# A minibinder on the p73 SAM domain

The surface this binder covers is a patch of short helices and connecting loops on the SAM domain of tumor protein p73 from Chlorocebus aethiops. It mixes leucine, alanine and glycine with polar side chains and a tyrosine near the start of the chain. The binder, a 94-residue miniprotein, meets it mainly through two helices.

Target sequence: PPYHADPSLVSFLTGLGCPNCIEYFTSQGLQSIYHLQNLTIEDLGALKIPEQYRMTIWRGLQDLKQG

Starting binder: NVILDIIRRKVRAGPSLRLLRDYFDMVRGLFNYFLRKLRENQRQAAAAEAAGDEAEAARLRAEVRESRRILRQARDLLREIRRRIREKEARGES

This is the structural model for those sequences.
């Protein structure tokens, strides 16, 4: 269906070792990694991302902003 | 919707004009996503009703109601972001 995760989001989270976190974003309608760059650690908590992955994901998002 | 709540908080924190425009694009994308989802779920609910699958129809109708709520949330936020953009432009802020 048209509600599949965008390949960039899947690649990003998989590359960080966090493929189990994809559904926390897609369940809210987020399709593109570009739109995640402004999320804080607190925002990841609001999305109920398991705590052990939050810093890893946040750091990966900061790296995307610089690249 | 958690993402809309997050964006609303960021909008109300007094962001720059550039960030407000970015937030507007994000919420517009979410609005369009949930509108497509709502329309597809409506079609599927009608099909389930015609097939006599009452449980599936009820599930799909519940998803339509939730998407409608999210669309109202997104619409209201889009209006708020536009207003803040207009205010900053009128004051010459960036």
């Amino acid at each position: 269906p048209p509600y599949h995760a965008d390949p960039s989001l899947v690649s990003f989270l998989t590359g960080l070792g966090c493929p189990n976190c994809i559904e926390y974003f897609t369940s809210q309608g987020l399709q593109s990694i570009y739109h995640l760059q402004n999320l804080t650690i607190e925002d990841l908590g609001a999305l109920k991302i398991p705590e052990q992955y939050r810093m890893t994901i946040w750091r990966g998002l900061q790296d995307l902003k610089q690249g | 919707n958690v993402i809309l709540d997050i964006i609303r908080r960021k909008v109300r924190a007094g962001p720059s004009l550039r960030l407000l425009r970015d937030y507007f694009d994000m919420v517009r994308g979410l609005f369009n996503y949930f509108l497509r989802k709502l329309r597809e779920n409506q079609r599927q609910a009608a099909a389930a009703e015609a097939a006599g699958d009452e449980a599936e129809a009820a599930r799909l109708r519940a998803e339509v109601r939730e998407s409608r709520r999210i669309l109202r949330q997104a619409r209201d936020l889009l209006r708020e972001i536009r207003r803040r953009i207009r205010e900053k432009e009128a004051r010459g802020e960036s």

All structures and binding outcomes here are computer predictions, not measurements. Each mutant is compared with the incumbent, the best design so far. Target residues are always labelled as such, and all others belong to the binder.

## Helix 2 and the tip of helix 1

Q: Met26, in helix 2, rests against target His35. What is the predicted effect on affinity of tyrosine in place of Met26?

A: Affinity decreases. No reliable bound arrangement emerges, so the new contacts are unknown. A rigid aromatic ring may be too bulky where flexible methionine fits.

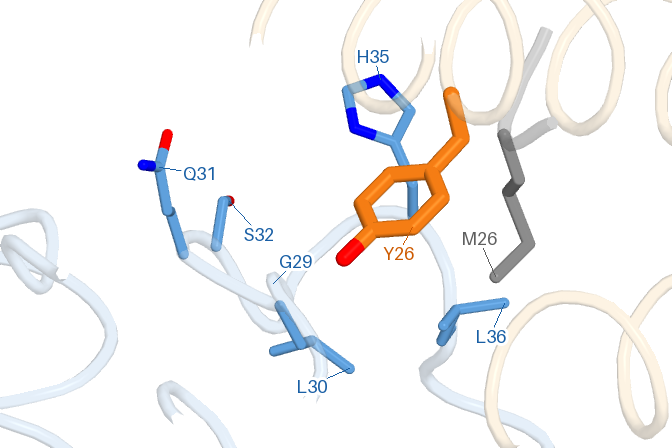
Tyrosine (orange) in place of Met26 (gray), with target residues including Leu30, Gln31 and His35 in blue. Only one of the repeated predictions is pictured each time, with dashes for its possible hydrogen bonds; the text follows the consensus of the predictions, so the two can differ.

Q: Tyr33, in helix 2, lies against target Tyr3, Gly29 and Gln31. Is it true that phenylalanine in place of Tyr33 would impair recognition?

A: Not true; predicted recognition stays steady. Phenylalanine meets the same residues, suggesting that the ring matters more than its hydroxyl.

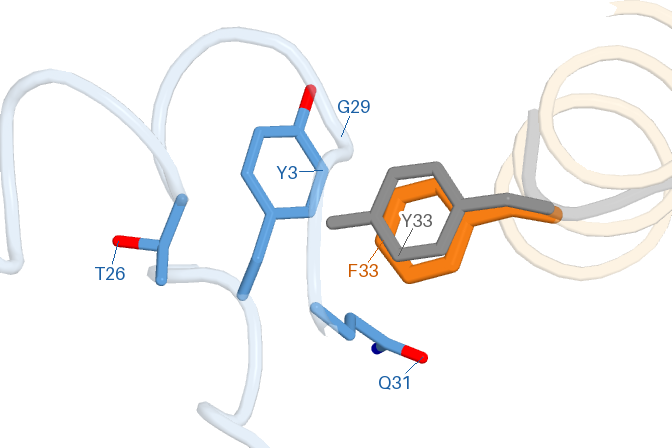
Phenylalanine in place of Tyr33, with target Tyr3, Thr26, Gly29 and Gln31.

Q: Val2 opens helix 1, touching target Gln28, Ala46 and Leu47 and hydrogen-bonding through its backbone to that glutamine. Would the mutant with threonine in place of Val2 bind better or worse than the incumbent?

A: Neither; modelled binding is about the same. Threonine keeps the backbone bond and the packing against target Ala46 and Leu47, while nearby contacts rearrange. Its branched shape probably stands in for valine's.

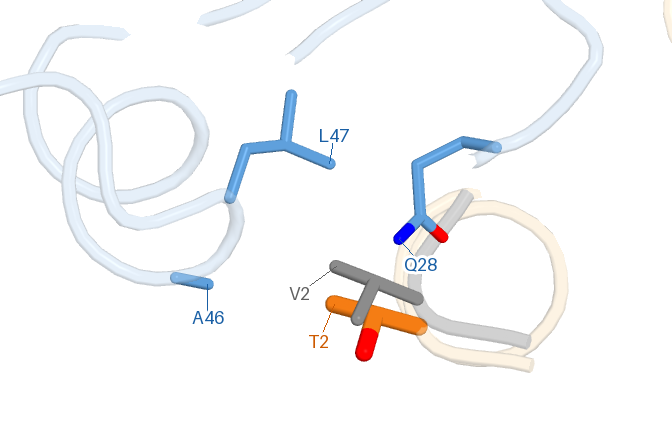
Threonine in place of Val2, beside target Gln28, Ala46 and Leu47.

Q: Leu19, in helix 2, only grazes target Asn38. Does isoleucine in place of Leu19 leave binding better or worse?

A: Neither; computed binding looks about equal. Isoleucine makes no lasting contact with the target, and there is apparently little to lose here.

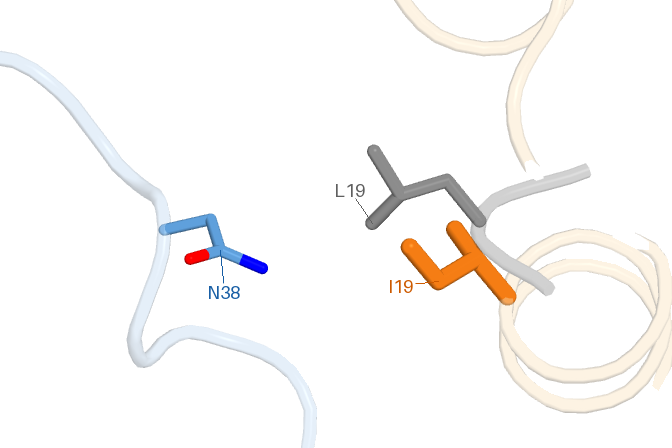
Isoleucine in place of Leu19, with target Asn38.

Q: The incumbent still sets Met26 against target His35. Is the mutant with serine in place of Met26 going to bind worse?

A: No, it is predicted to bind about equally. Serine also reaches target His35, so methionine's length seems unnecessary.

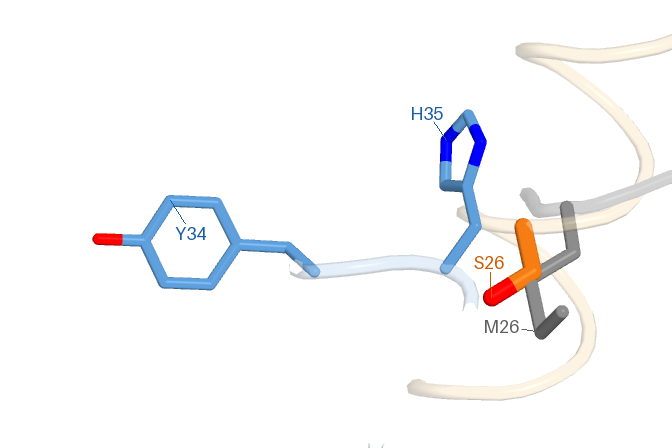
Serine in place of Met26, near target Tyr34 and His35.

Q: Would serine in place of Val2, which nestles among target Gln28, Ala46 and Leu47, help or hurt the interaction?

A: It is expected to hurt. The binder's placement becomes uncertain, leaving no contacts to inspect. Since threonine is tolerated, the likely problem is the missing methyl branch more than the added hydroxyl.

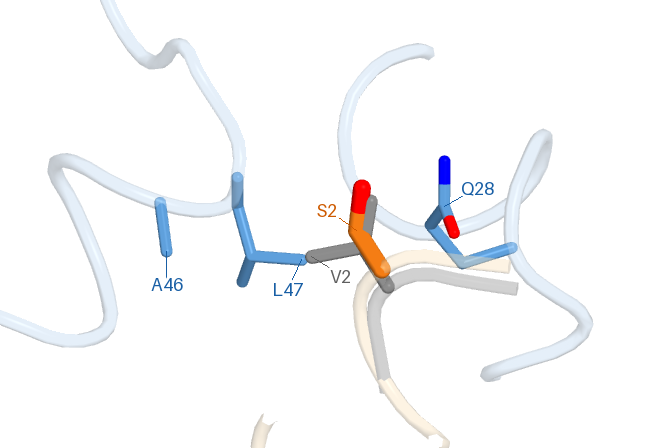
Serine in place of Val2, with target Gln28, Ala46 and Leu47.

Q: Leu19 sits at the margin, just brushing target Asn38. How does phenylalanine in place of Leu19 affect affinity?

A: There is no discernible effect on predicted affinity. The ring also only brushes target Asn38, and Asn1 loses a hydrogen bond to target Gln28. Position 19 seems too peripheral for extra bulk to count.

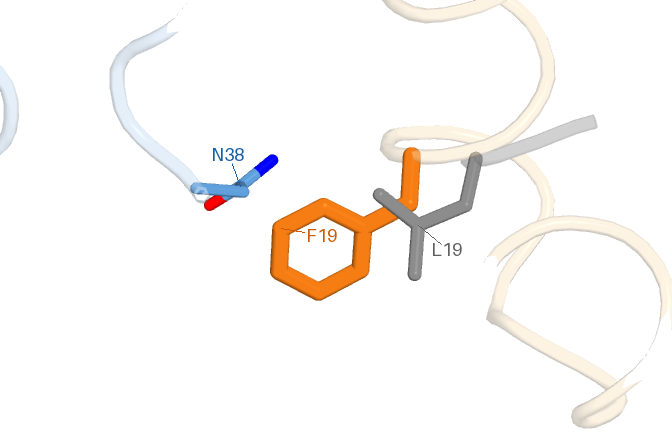
Phenylalanine in place of Leu19, near target Asn38.

## Around the target's Gly29 loop and His35

Q: The binder's Leu30, in helix 2, presses against target Gly29. Valine in place of Leu30 would impair recognition: true?

A: Not true; predicted recognition improves greatly, and this mutant becomes the incumbent. Valine only skims target Gln28, Gly29 and Leu30, but hydrogen bonds appear elsewhere: from the Ile3 backbone to target Gln28, from Asp22 to target Asn38, and from Tyr33 to the backbone of target Thr26. Some contacts at the binder's N-terminus are lost. Glycine has no side chain, so the binder faces bare backbone here, and a shorter residue plausibly lets both helices settle more comfortably.

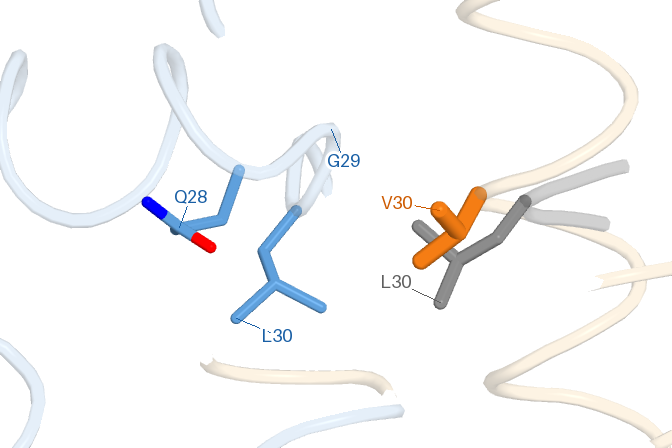
Valine in place of the binder's Leu30, facing target Gln28, Gly29 and Leu30.

Q: Asp25, in helix 2, has only glancing contact with target His35. Would the mutant with glutamate in place of Asp25 bind better or worse than the incumbent?

A: Neither; the prediction is about the same. The charge is unchanged and the contact remains marginal, so the extra reach appears to add nothing.

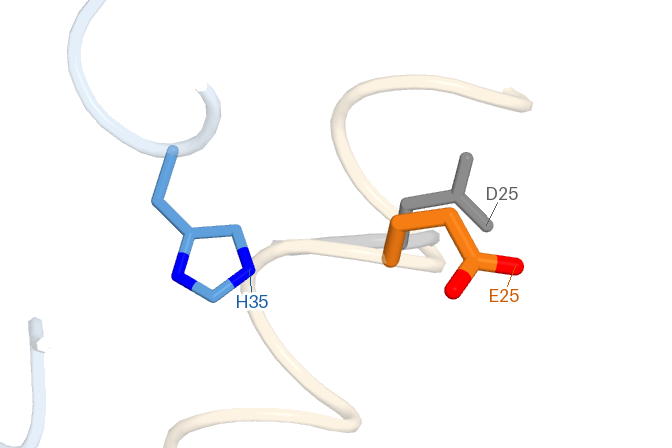
Glutamate in place of Asp25, near target His35.

Q: Ile3, in helix 1, leans on target Gln28 and Leu30, and its backbone hydrogen-bonds to that glutamine. Does histidine in place of Ile3 leave binding better or worse?

A: Far worse, as modelled. Histidine touches the same residues but loses the backbone bond. Hydrogen bonds from Asp22 to target Asn38 and from Arg36 to target Gln31 also vanish, and gains such as a salt bridge from Arg9 to target Asp43 do not compensate. A flat, polar ring may fit poorly against the target's leucine and disturb the wider interface.

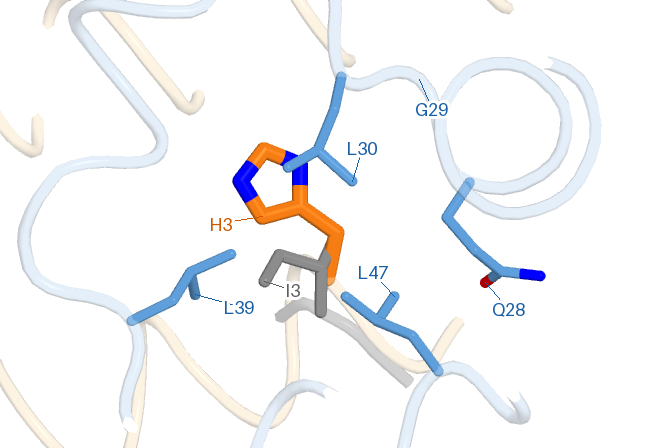
Histidine in place of Ile3, among target Gln28, Leu30, Leu39 and Leu47.

Q: Tyr33 now hydrogen-bonds to the backbone of target Thr26, besides touching target Tyr3, Gly29 and Gln31. In this setting, is the mutant with phenylalanine in place of Tyr33 going to bind worse?

A: No, about equally in the prediction. The hydrogen bond goes with the hydroxyl while the ring contacts remain, which again points to the ring as the useful part.

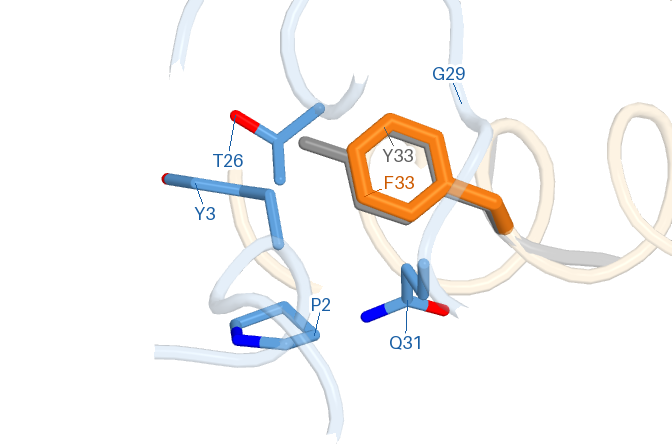
Phenylalanine in place of Tyr33, with target Pro2, Tyr3, Thr26, Gly29 and Gln31.

Q: Would valine in place of Met26, which still lies against target His35, help or hurt the interaction?

A: It is predicted to help, and Val26 joins Val30 in the incumbent. Valine keeps the histidine contact, and Asn1 regains a hydrogen bond to the backbone of target Gln28. A compact hydrophobic group may offer more packing surface than serine, without methionine's flexibility or tyrosine's bulk, though serine and tyrosine were tried on the starting design.

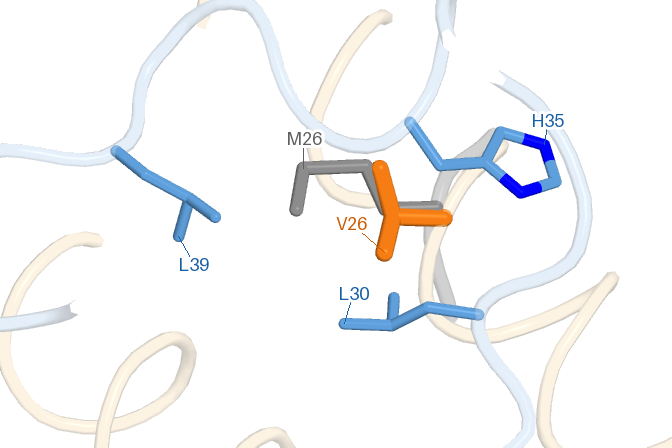
Valine in place of Met26, beside target Leu30, His35 and Leu39.

Q: Val30 lightly touches target Gln28, Gly29 and Leu30. What does alanine in place of Val30 do to affinity?

A: Computed affinity decreases. Alanine sits against target Gly29, but Asn1 loses its bond to the backbone of target Gln28, and Arg36 its bond to target Gln31. The site seems to prefer an intermediate size, with leucine too long and alanine too small.

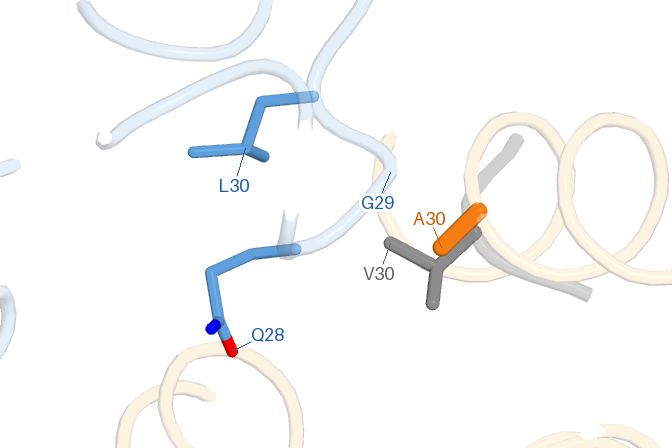
Alanine in place of Val30, facing target Gln28, Gly29 and Leu30.

## The target's helices and N-terminus

Q: Phe34, in helix 2, rests on target Gln28. Is it true that leucine in place of Phe34 would impair recognition?

A: True, recognition is predicted to suffer. Leucine finds no consistent contact, and Asn1 loses its bond to the backbone of target Gln28. Hydrophobicity alone seems insufficient without the ring's reach.

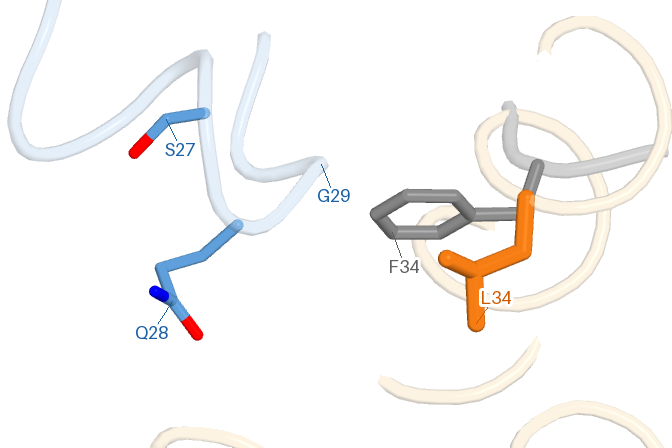
Leucine in place of Phe34, with target Ser27, Gln28 and Gly29.

Q: Ile6, in helix 1, fits against target Asp43, Ala46 and Leu47. Would the mutant with tyrosine in place of Ile6 bind better or worse?

A: Worse than the incumbent, by prediction. Tyrosine occupies a different spot, touching target Leu36, Asn38 and Leu39 and hydrogen-bonding to the backbone of target His35 and Asn38. Meanwhile Lys10 loses its salt bridge to target Asp43, Ile3 its backbone bond to target Gln28, and Tyr33 its contact with target Gln31. The large ring probably makes its new contacts by pushing the binder out of position.

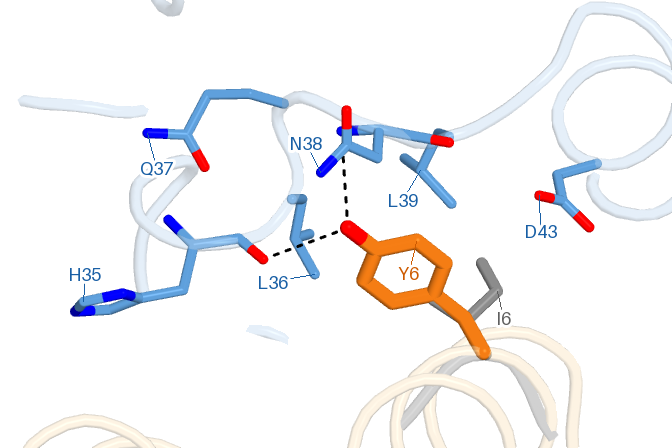
Tyrosine in place of Ile6, with the old binder laid onto the new pose, near target His35, Leu36, Asn38, Leu39 and Asp43.

Q: Glu40, farther along helix 2, hydrogen-bonds to target Tyr3. Does tryptophan in place of Glu40 leave binding better or worse?

A: Predicted binding is better, and Trp40 is carried forward with both valines. Tryptophan spreads across target Pro1, Pro2 and Tyr3, and Arg36 gains a hydrogen bond to the backbone of target Pro2. Proline and tyrosine rings make good partners for a broad aromatic face, which likely outweighs the lost polar contact.

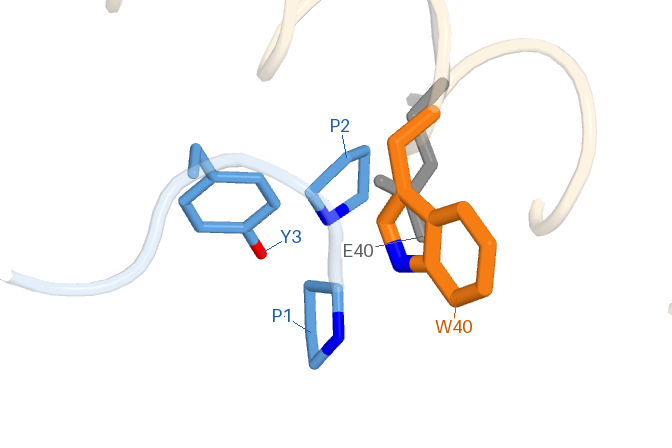
Tryptophan in place of Glu40, with target Pro1, Pro2 and Tyr3.

Q: Phe34 now covers both Gln28 and Gly29 of the target. Is the mutant with glutamine in place of Phe34 going to bind worse?

A: Yes, modelled binding is worse. Glutamine has no stable hold on the target, and both Asn1 and Val2 lose some contact with target Gln28. Together with the leucine result, this suggests that the ring helps seat the binder around that glutamine.

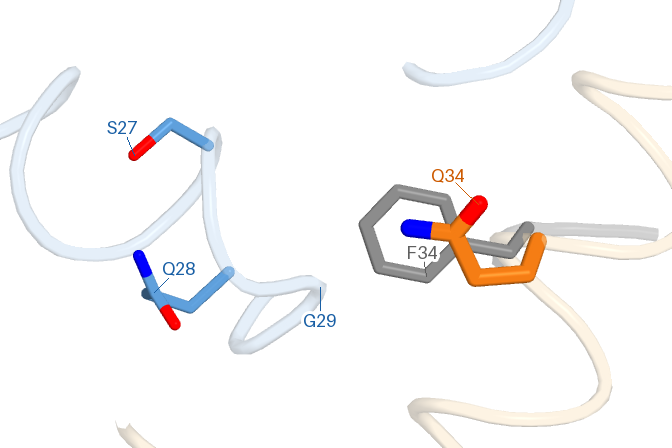
Glutamine in place of Phe34, with target Ser27, Gln28 and Gly29.

Q: Ile3 still touches target Gln28 and Leu30, with a backbone bond to the glutamine. Would valine in place of Ile3 help or hurt the interaction?

A: Neither, really, as computed. Valine keeps the packing but not the bond, while Val30 settles against target Gly29 and Ile6 leaves target Leu47. Histidine loses the same bond, so its large penalty more likely stems from shape or polarity.

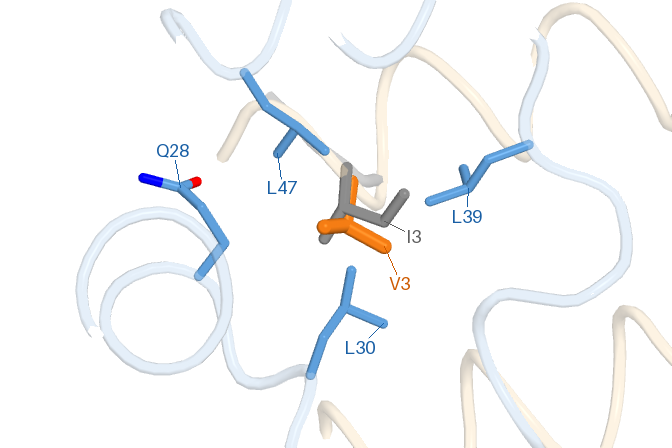
Valine in place of Ile3, among target Gln28, Leu30, Leu39 and Leu47.

Q: Val2 contacts target Gln28, Ala46 and Leu47, and its backbone bonds to the glutamine. What effect does isoleucine in place of Val2 have on affinity?

A: No discernible effect is predicted. The contacts all persist. Like valine and threonine, isoleucine branches at the beta carbon, next to the backbone, which appears to be the shape this position needs.

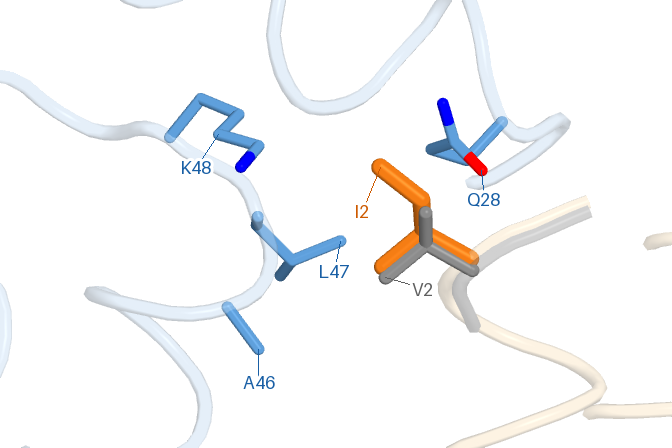
Isoleucine in place of Val2, beside target Gln28, Ala46, Leu47 and Lys48.

## The whole interface

The best design carries valine in place of Met26, valine in place of Leu30 and tryptophan in place of Glu40. It is predicted to bind far better than the start, with a confidently modelled interface.

Final binder: NVILDIIRRKVRAGPSLRLLRDYFDVVRGVFNYFLRKLRWNQRQAAAAEAAGDEAEAARLRAEVRESRRILRQARDLLREIRRRIREKEARGES

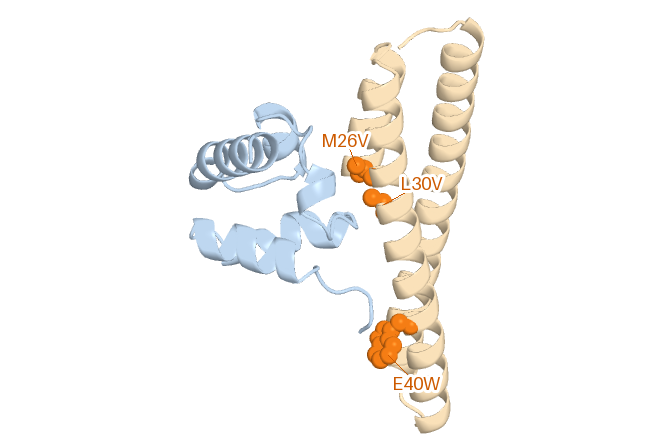
The final complex, with the target pale blue, the binder pale orange and the changed side chains Val26, Val30 and Trp40 as orange spheres.

On helix 1, the predictions favor branched, mostly aliphatic side chains at positions 2, 3 and 6, against target Gln28, Leu30, Ala46 and Leu47. On helix 2 they favor compact valines at position 26, beside target His35, and above all at position 30, opposite target Gly29, where fit seems to matter more than direct contact.

Farther along, they favor aromatic rings: tyrosine or phenylalanine at 33, phenylalanine at 34, and tryptophan at 40 over the target's N-terminal prolines and tyrosine. Polar links from Lys10, Asp22 and Arg36 to target Asp43, Asn38 and Gln31, respectively, accompany this packing, though no mutant tests them directly. Positions 19 and 25 are indifferent to the changes tried.

The predictions argue against bulky tyrosine at 6 or 26, histidine at 3, serine at 2, either leucine or alanine at 30, and giving up the ring at 34.